Engineer: This site on a Bifidobacterium RelE/ParE family toxin, from a type II toxin-antitoxin system, mixes oily and aromatic side chains with charged ones. How can a nanobody cover the former without stranding the latter?

The target is: MIEPSATDWFYMDIERLRRYKPMLAESVYDLLDNHLAEYGGVPVECDPHRLKIGNGCLSGYMECHVESDVLLIYRVVGSRVLVVRLCTHWELYMCRFDPYAWPDPSVEAAEKAAHHMTDERIEATLFEDA

The starting nanobody is: QVQLVESGGGLVQPGGSLRLSCAASGFFVDLKGMNWVRQPPGKGLEWVSGISRDGSSKTYADSVEGRFTIIRDNDKKMVYLQMTSLKTEDTAVYYCAREVFKGGLPYIDLSGVEGQGTQVTVSS

The two are predicted to dock like this:
Amino acid sequence: MIEPSATDWFYMDIERLRRYKPMLAESVYDLLDNHLAEYGGVPVECDPHRLKIGNGCLSGYMECHVESDVLLIYRVVGSRVLVVRLCTHWELYMCRFDPYAWPDPSVEAAEKAAHHMTDERIEATLFEDA
Amino acid sequence: QVQLVESGGGLVQPGGSLRLSCAASGFFVDLKGMNWVRQPPGKGLEWVSGISRDGSSKTYADSVEGRFTIIRDNDKKMVYLQMTSLKTEDTAVYYCAREVFKGGLPYIDLSGVEGQGTQVTVSS
């Protein structure tokens, strides 16, 4: 029997996503209800990866893609499933999360440019390949 | 799979008290607002009370305000309805139900109302 739970961080994240893109937040609830709570996994199309140990915040947790730049961070230990965060690649890389607003993509793009970061380098830093 | 199991109903006299329990499993209950709804004999469903995910906000139908209290314990995955000053019109099958979002708006998920619920009968 799966024992699902969520952090207060995740609740803040899903609420900020719901205010930004309510239909996408609904898709996240479908993923939680029909996959994580049901069998402790995610569909293959969500492209799950393990976060690298020691290379950013939340190292060692699982991530999967709800959308290209909407990441679900979670952990499965036995029958226990914990959802921890819902965020962008940039938020995860910087380990910096606004509690109220989902990031504006144009603001993030400007920050990435100012830090001389590409999406490819961000992903290489964050994810184990296999 | 979502499971909501109600208990604690029974036969009481007017003015009596009961405490209903709802055991929740198979979903992230700590992300969800929770509600009590009831079905009086021969009538449709009516909403009774709701509670936010962390218990910080509680709401009640006008007909029960001041008499009923909704409570949740997220560690035990339980929701309760403490009923006092019961009246014959409170006679119903009581169900707990979770909040869901559809089209970005909150709704009460009534799919579980096909279960047994818990019968409350207030009769002299």

Analyst: The structures and binding outcomes here are all computed, reflecting a model's assessment of each interface rather than any measurement. Numbering runs sequentially along each chain, not by an antibody scheme. Each variant is built on and compared with the best design so far.

Engineer: What about leucine in place of binder Tyr107, which has no lasting contact with the target?

Analyst: Predicted binding is unchanged, so tyrosine stays. Leucine doesn't engage the target either, which probably explains the indifference.

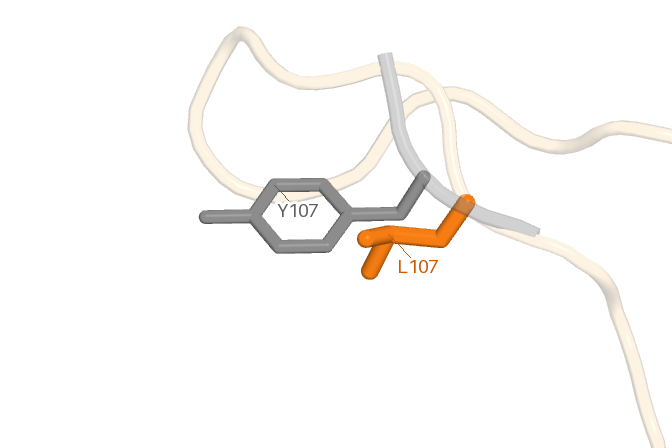
Leucine in place of Tyr107, with the old side chain gray and the new one orange; target residues, blue in close-ups, are too distant to appear. These views use one predicted model apiece and draw its polar contacts as dashes; the text follows the consensus of the predictions, so the two can differ.

Engineer: Binder Phe101 rests against target Arg18 and Tyr29. What does tyrosine in place of Phe101 do?

Analyst: The mutation is predicted to be harmless, but brings no gain and isn't kept. The ring holds on to target Arg18 and loses Tyr29, suggesting that this particular contact is dispensable here.

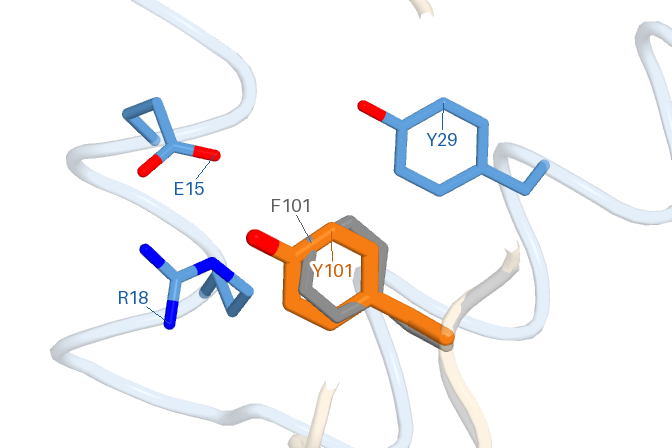
Tyrosine in place of Phe101, with target Glu15, Arg18 and Tyr29.

Engineer: And valine in place of binder Leu31, which nestles against target Ala6, Phe10 and Tyr11?

Analyst: Predicted affinity falls sharply, and leucine stays. No reliable bound arrangement emerges. Valine is shorter and branches nearer the backbone, so it may fail to reach into this hydrophobic patch.

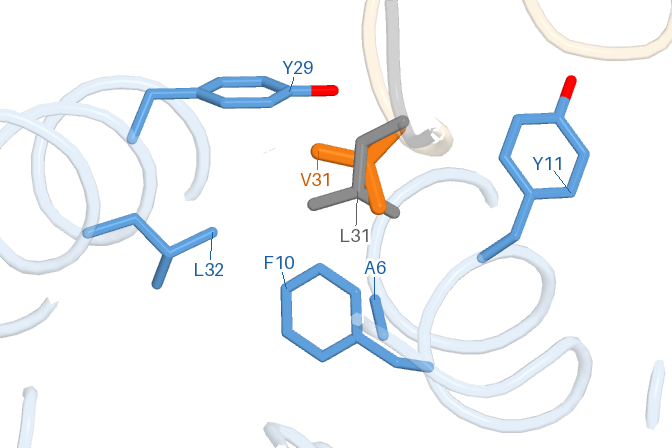
Valine in place of Leu31, with target Ala6, Phe10, Tyr11, Tyr29 and Leu32.

Engineer: Binder Arg53 forms a salt bridge with target Asp8 and lies against Tyr11. How does leucine in place of Arg53 fare?

Analyst: Predicted binding is reduced, so arginine remains. The nanobody's placement is too uncertain to read contacts from, but a purely oily side chain may suit this partly polar spot poorly.

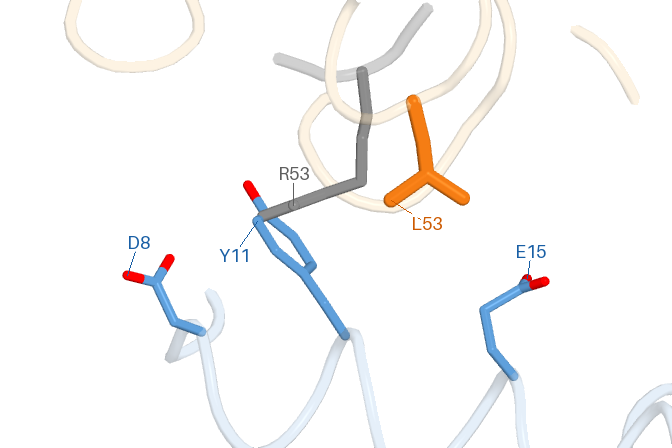
Leucine in place of Arg53, with target Asp8, Tyr11 and Glu15.

Engineer: What about tryptophan in place of binder Pro106, which has no consistent partner on the target?

Analyst: Predicted affinity rises, and this becomes the best design so far. Trp106 lies against target Tyr29, its broad ring plausibly covering helix surface that proline cannot reach. Binder Leu31 also gains contact with that tyrosine while binder Lys32 loses it, and binder Phe101 now meets target Glu26.

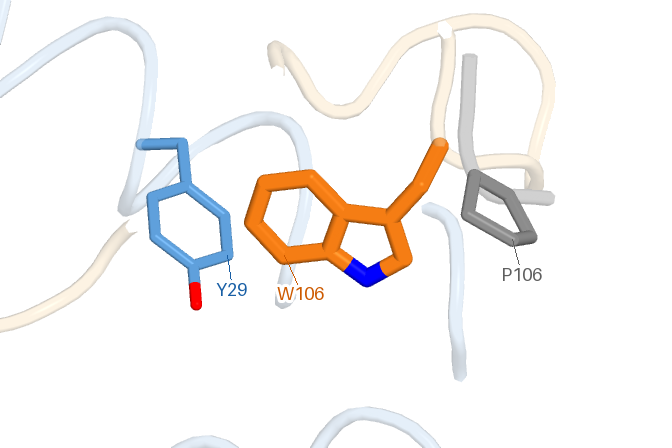
Tryptophan in place of Pro106, with target Tyr29.

Engineer: In that design, binder Lys32 makes a salt bridge with target Asp33. What happens with tyrosine in place of Lys32?

Analyst: Predicted binding is greatly improved, so Tyr32 is carried forward with Trp106. It settles against target Tyr29, which binder Leu31 leaves, and Trp106 additionally reaches target Arg18. Surrounding the target's tyrosine with aromatic rings appears to be worth more than the charge pair.

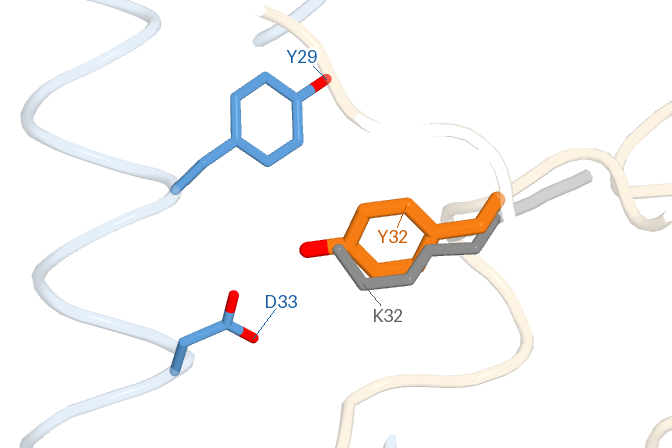
Tyrosine in place of Lys32, with target Tyr29 and Asp33.

Engineer: Binder Asp30 touches target Ala6, on a strand, and hydrogen-bonds to its backbone. What about glutamate in place of Asp30?

Analyst: That is predicted to be harmful, and aspartate stays. Glutamate keeps the backbone bond and touches target Ser5. Binder Tyr32 gains a hydrogen bond to target Asp33, but binder Trp106 loses target Arg18. Accommodating the longer side chain may shift the nanobody unfavorably.

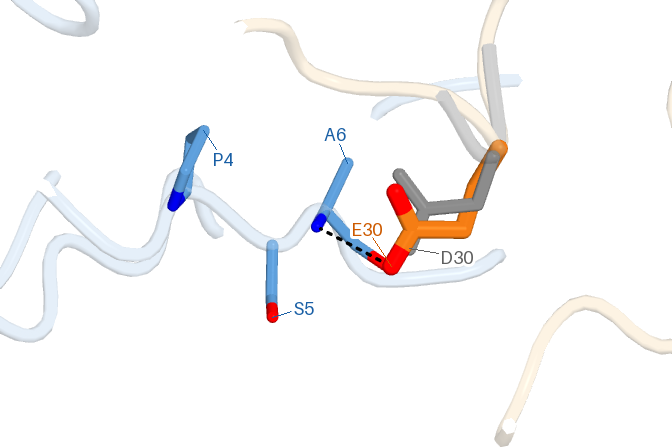
Glutamate in place of Asp30, with target Pro4, Ser5 and Ala6.

Engineer: And phenylalanine in place of Asp30, the same partner of target Ala6?

Analyst: Predicted affinity falls, so this is set aside too. The ring lies on target Asp8 and Tyr11, without the backbone bond. Binder Arg53 switches its salt bridge from target Asp8 to Glu15, while binder Leu31 and Tyr32 gain hydrogen bonds to target Tyr29 and Asp33, respectively. The cost may come from covering Asp8 without offering it a polar partner.

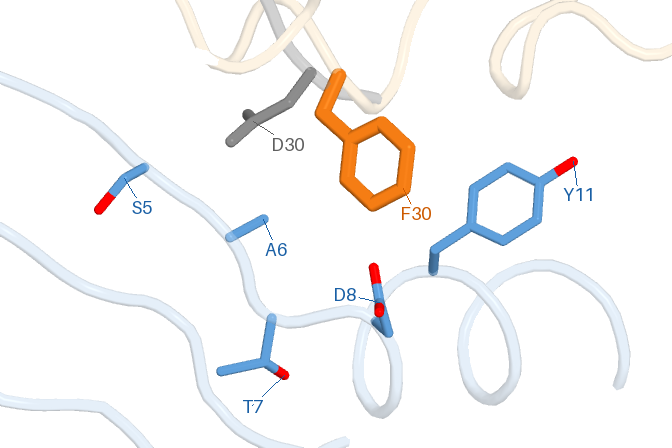
Phenylalanine in place of Asp30, with target Ala6, Asp8 and Tyr11.

Engineer: Binder Phe28 sits among target Pro4, Ser5, Leu32, Leu36, Ala37 and Val83. What does methionine in place of Phe28 do?

Analyst: Predicted binding is greatly reduced, and phenylalanine stays. Methionine misses target Leu36 and Ala37. Nearby, binder Asp30 trades its bond to target Ala6 for one to Tyr11, binder Leu31 loses target Ala6, and binder Arg53 loses its salt bridge. A rigid ring probably fills this pocket between strands and helix better, steadying its neighbors as well.

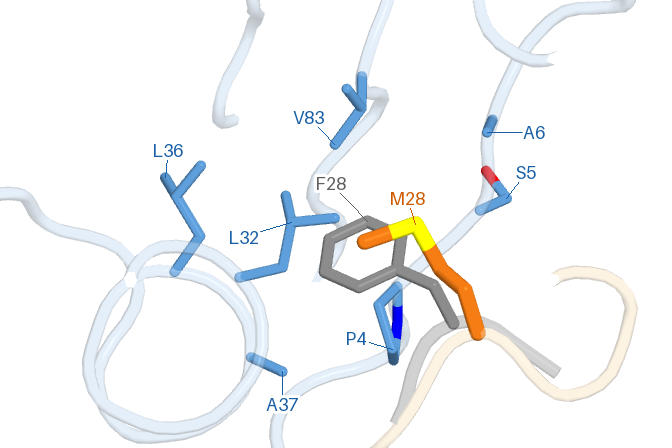
Methionine in place of Phe28, with target Pro4, Ser5, Leu32, Leu36, Ala37 and Val83.

Engineer: What about asparagine in place of binder Arg53, which still pairs with target Asp8 and leans on Tyr11?

Analyst: Predicted affinity holds about level, so arginine remains. Asparagine gives up the salt bridge but both touches and hydrogen-bonds to target Tyr11. Taken with the leucine variant, this suggests polarity matters more here than positive charge.

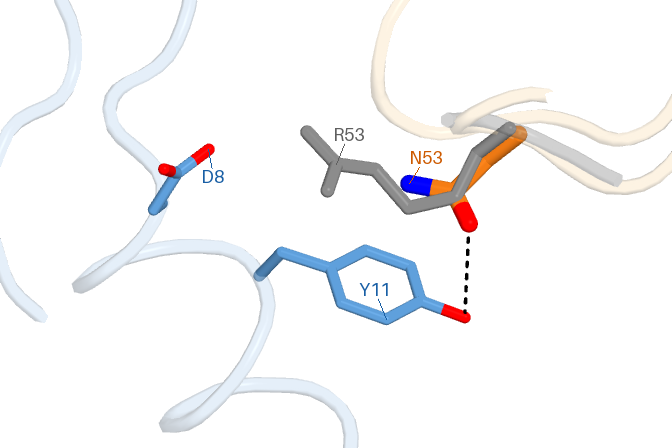
Asparagine in place of Arg53, with target Asp8 and Tyr11.

Engineer: And isoleucine in place of binder Val29, which makes no persistent target contact?

Analyst: Predicted binding is unchanged, and valine is retained. Isoleucine finds no stable partner either, so the extra carbon seems to add nothing to the interface.

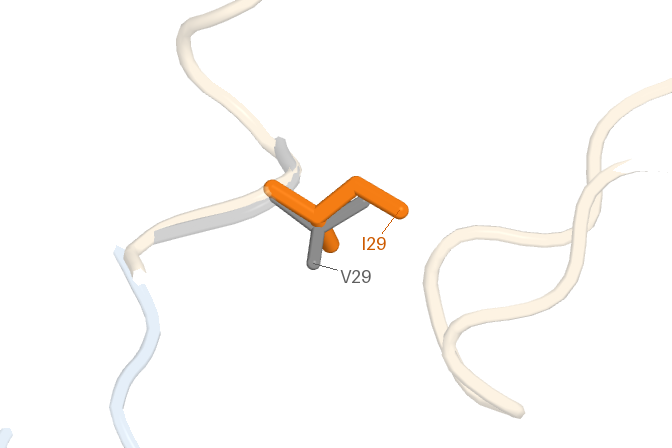
Isoleucine in place of Val29, with no target residue near enough to show.

Engineer: Consider tyrosine in place of Asp30 together with histidine in place of Arg53. The aspartate bonds to target Ala6, and the arginine contacts target Asp8 and Tyr11. How does the pair fare?

Analyst: It is predicted to be helpful, and both mutations join the best design so far. Tyr30 lies against target Asp8 and hydrogen-bonds to it, while His53 keeps the contact with target Tyr11. Tyrosine's hydroxyl may give Asp8 the partner that phenylalanine cannot, but neither mutation appears alone, so neither can take the credit.

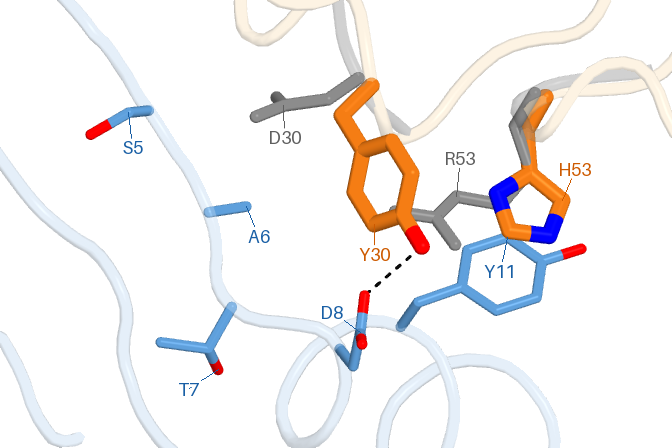
Tyrosine in place of Asp30 and histidine in place of Arg53, with target Ala6, Asp8 and Tyr11.

Engineer: In this setting, what about lysine in place of binder Tyr32, which rests on target Tyr29?

Analyst: Predicted affinity falls steeply, so tyrosine stays. Lysine regains its salt bridge with target Asp33, but binder Arg98 loses its own to that residue. Binder Lys102 and Gln1 also lose their bonds to target Glu26 and Glu38, respectively. New contacts from binder Leu31 and His53 don't compensate. Lysine probably sacrifices the aromatic packing only to compete for an acid that already has a partner.

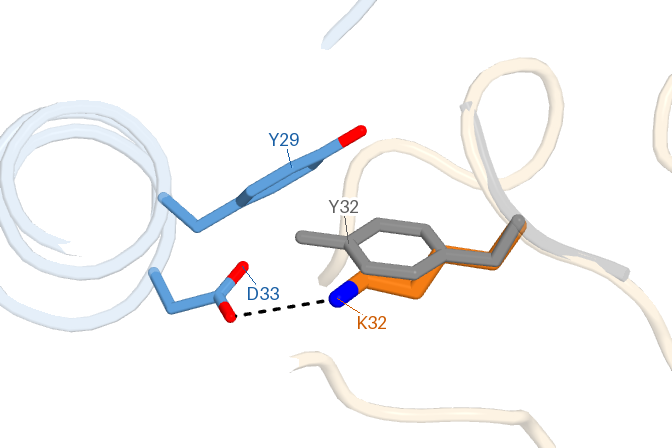
Lysine in place of Tyr32, with target Tyr29 and Asp33.

Engineer: What of histidine in place of binder Phe27, plus isoleucine in place of Tyr32? The former position only grazes target Pro4, Asp33 and Ala37, and the latter contacts target Tyr29.

Analyst: Together they are predicted to be very harmful, and neither is kept. The complex has no dependable modelled arrangement, so contacts can't explain the result. Losing the ring at 32 is a plausible cause, though the mutation at 27 may contribute.

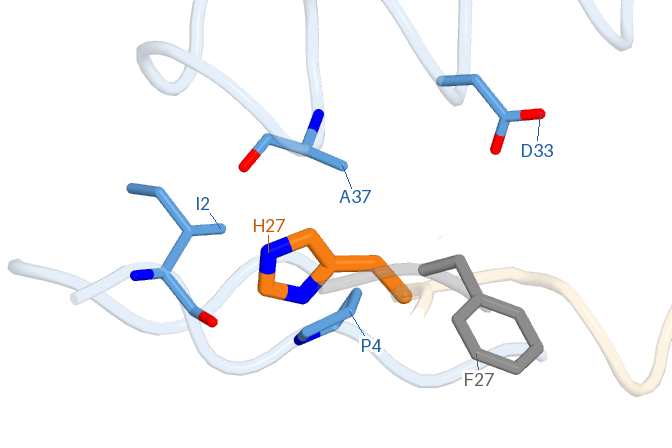
Histidine in place of Phe27, with target Ile2, Pro4, Asp33 and Ala37.

Engineer: And valine in place of Tyr32, with glutamate in place of binder Gly103? The tyrosine meets target Tyr29, and the glycine has a backbone hydrogen bond to target Glu26.

Analyst: Predicted binding is reduced, and both are dropped. Val32 has no sustained target contact. Glu103 preserves the backbone bond, but binder Lys102 loses its salt bridge to target Glu26. The missing ring, the new acid beside an acid, or both could be responsible.

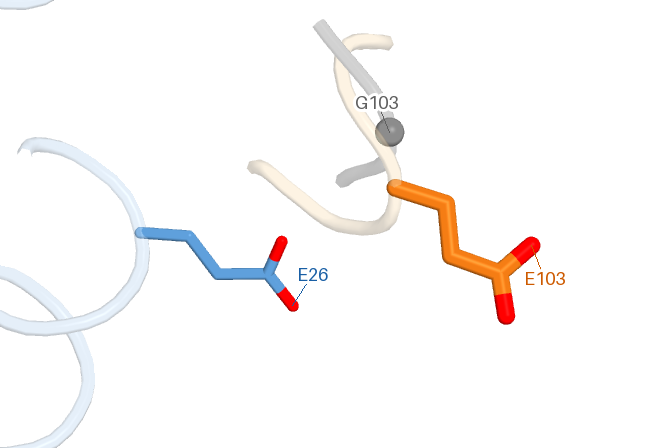
Glutamate in place of Gly103, with target Glu26.

Engineer: Which design is best overall?

Analyst: The one carrying Tyr30, Tyr32, His53 and Trp106. Its predicted binding is greatly improved over the start, and its interface is modelled with confidence.

Its sequence is: QVQLVESGGGLVQPGGSLRLSCAASGFFVYLYGMNWVRQPPGKGLEWVSGISHDGSSKTYADSVEGRFTIIRDNDKKMVYLQMTSLKTEDTAVYYCAREVFKGGLWYIDLSGVEGQGTQVTVSS

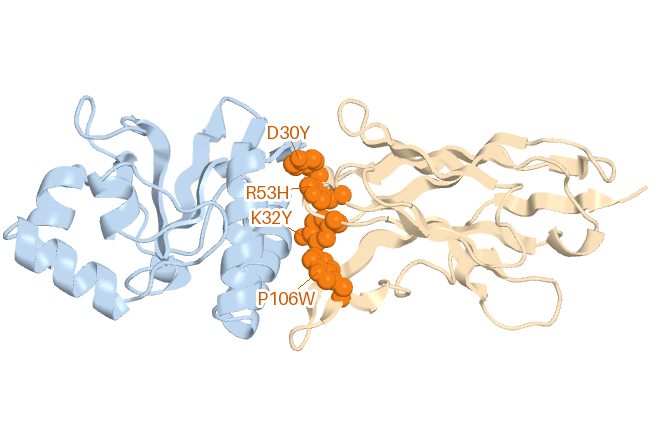
The whole final complex, with the target pale blue, the binder pale orange and side chains that differ from the start as orange spheres.

Engineer: So what does this target want from a binder?

Analyst: The predictions favor phenylalanine at binder position 28, filling the pocket around target Leu36 and Val83, and leucine at 31, reaching target Phe10 and Tyr11. They favor tyrosine at 32 and tryptophan at 106 around target Tyr29, with binder Phe101 alongside. Near target Asp8 and Tyr11, they prefer side chains that combine packing with polarity, such as the binder's Tyr30 and His53 together. In the final model, binder Arg98 and Lys102 pair with target Asp33 and Glu26.

They disfavor valine at binder position 31, methionine at 28, lysine at 32, leucine at 53, and glutamate or phenylalanine at 30. Aliphatic residues at 32 also look unpromising, though they appear only in paired mutations.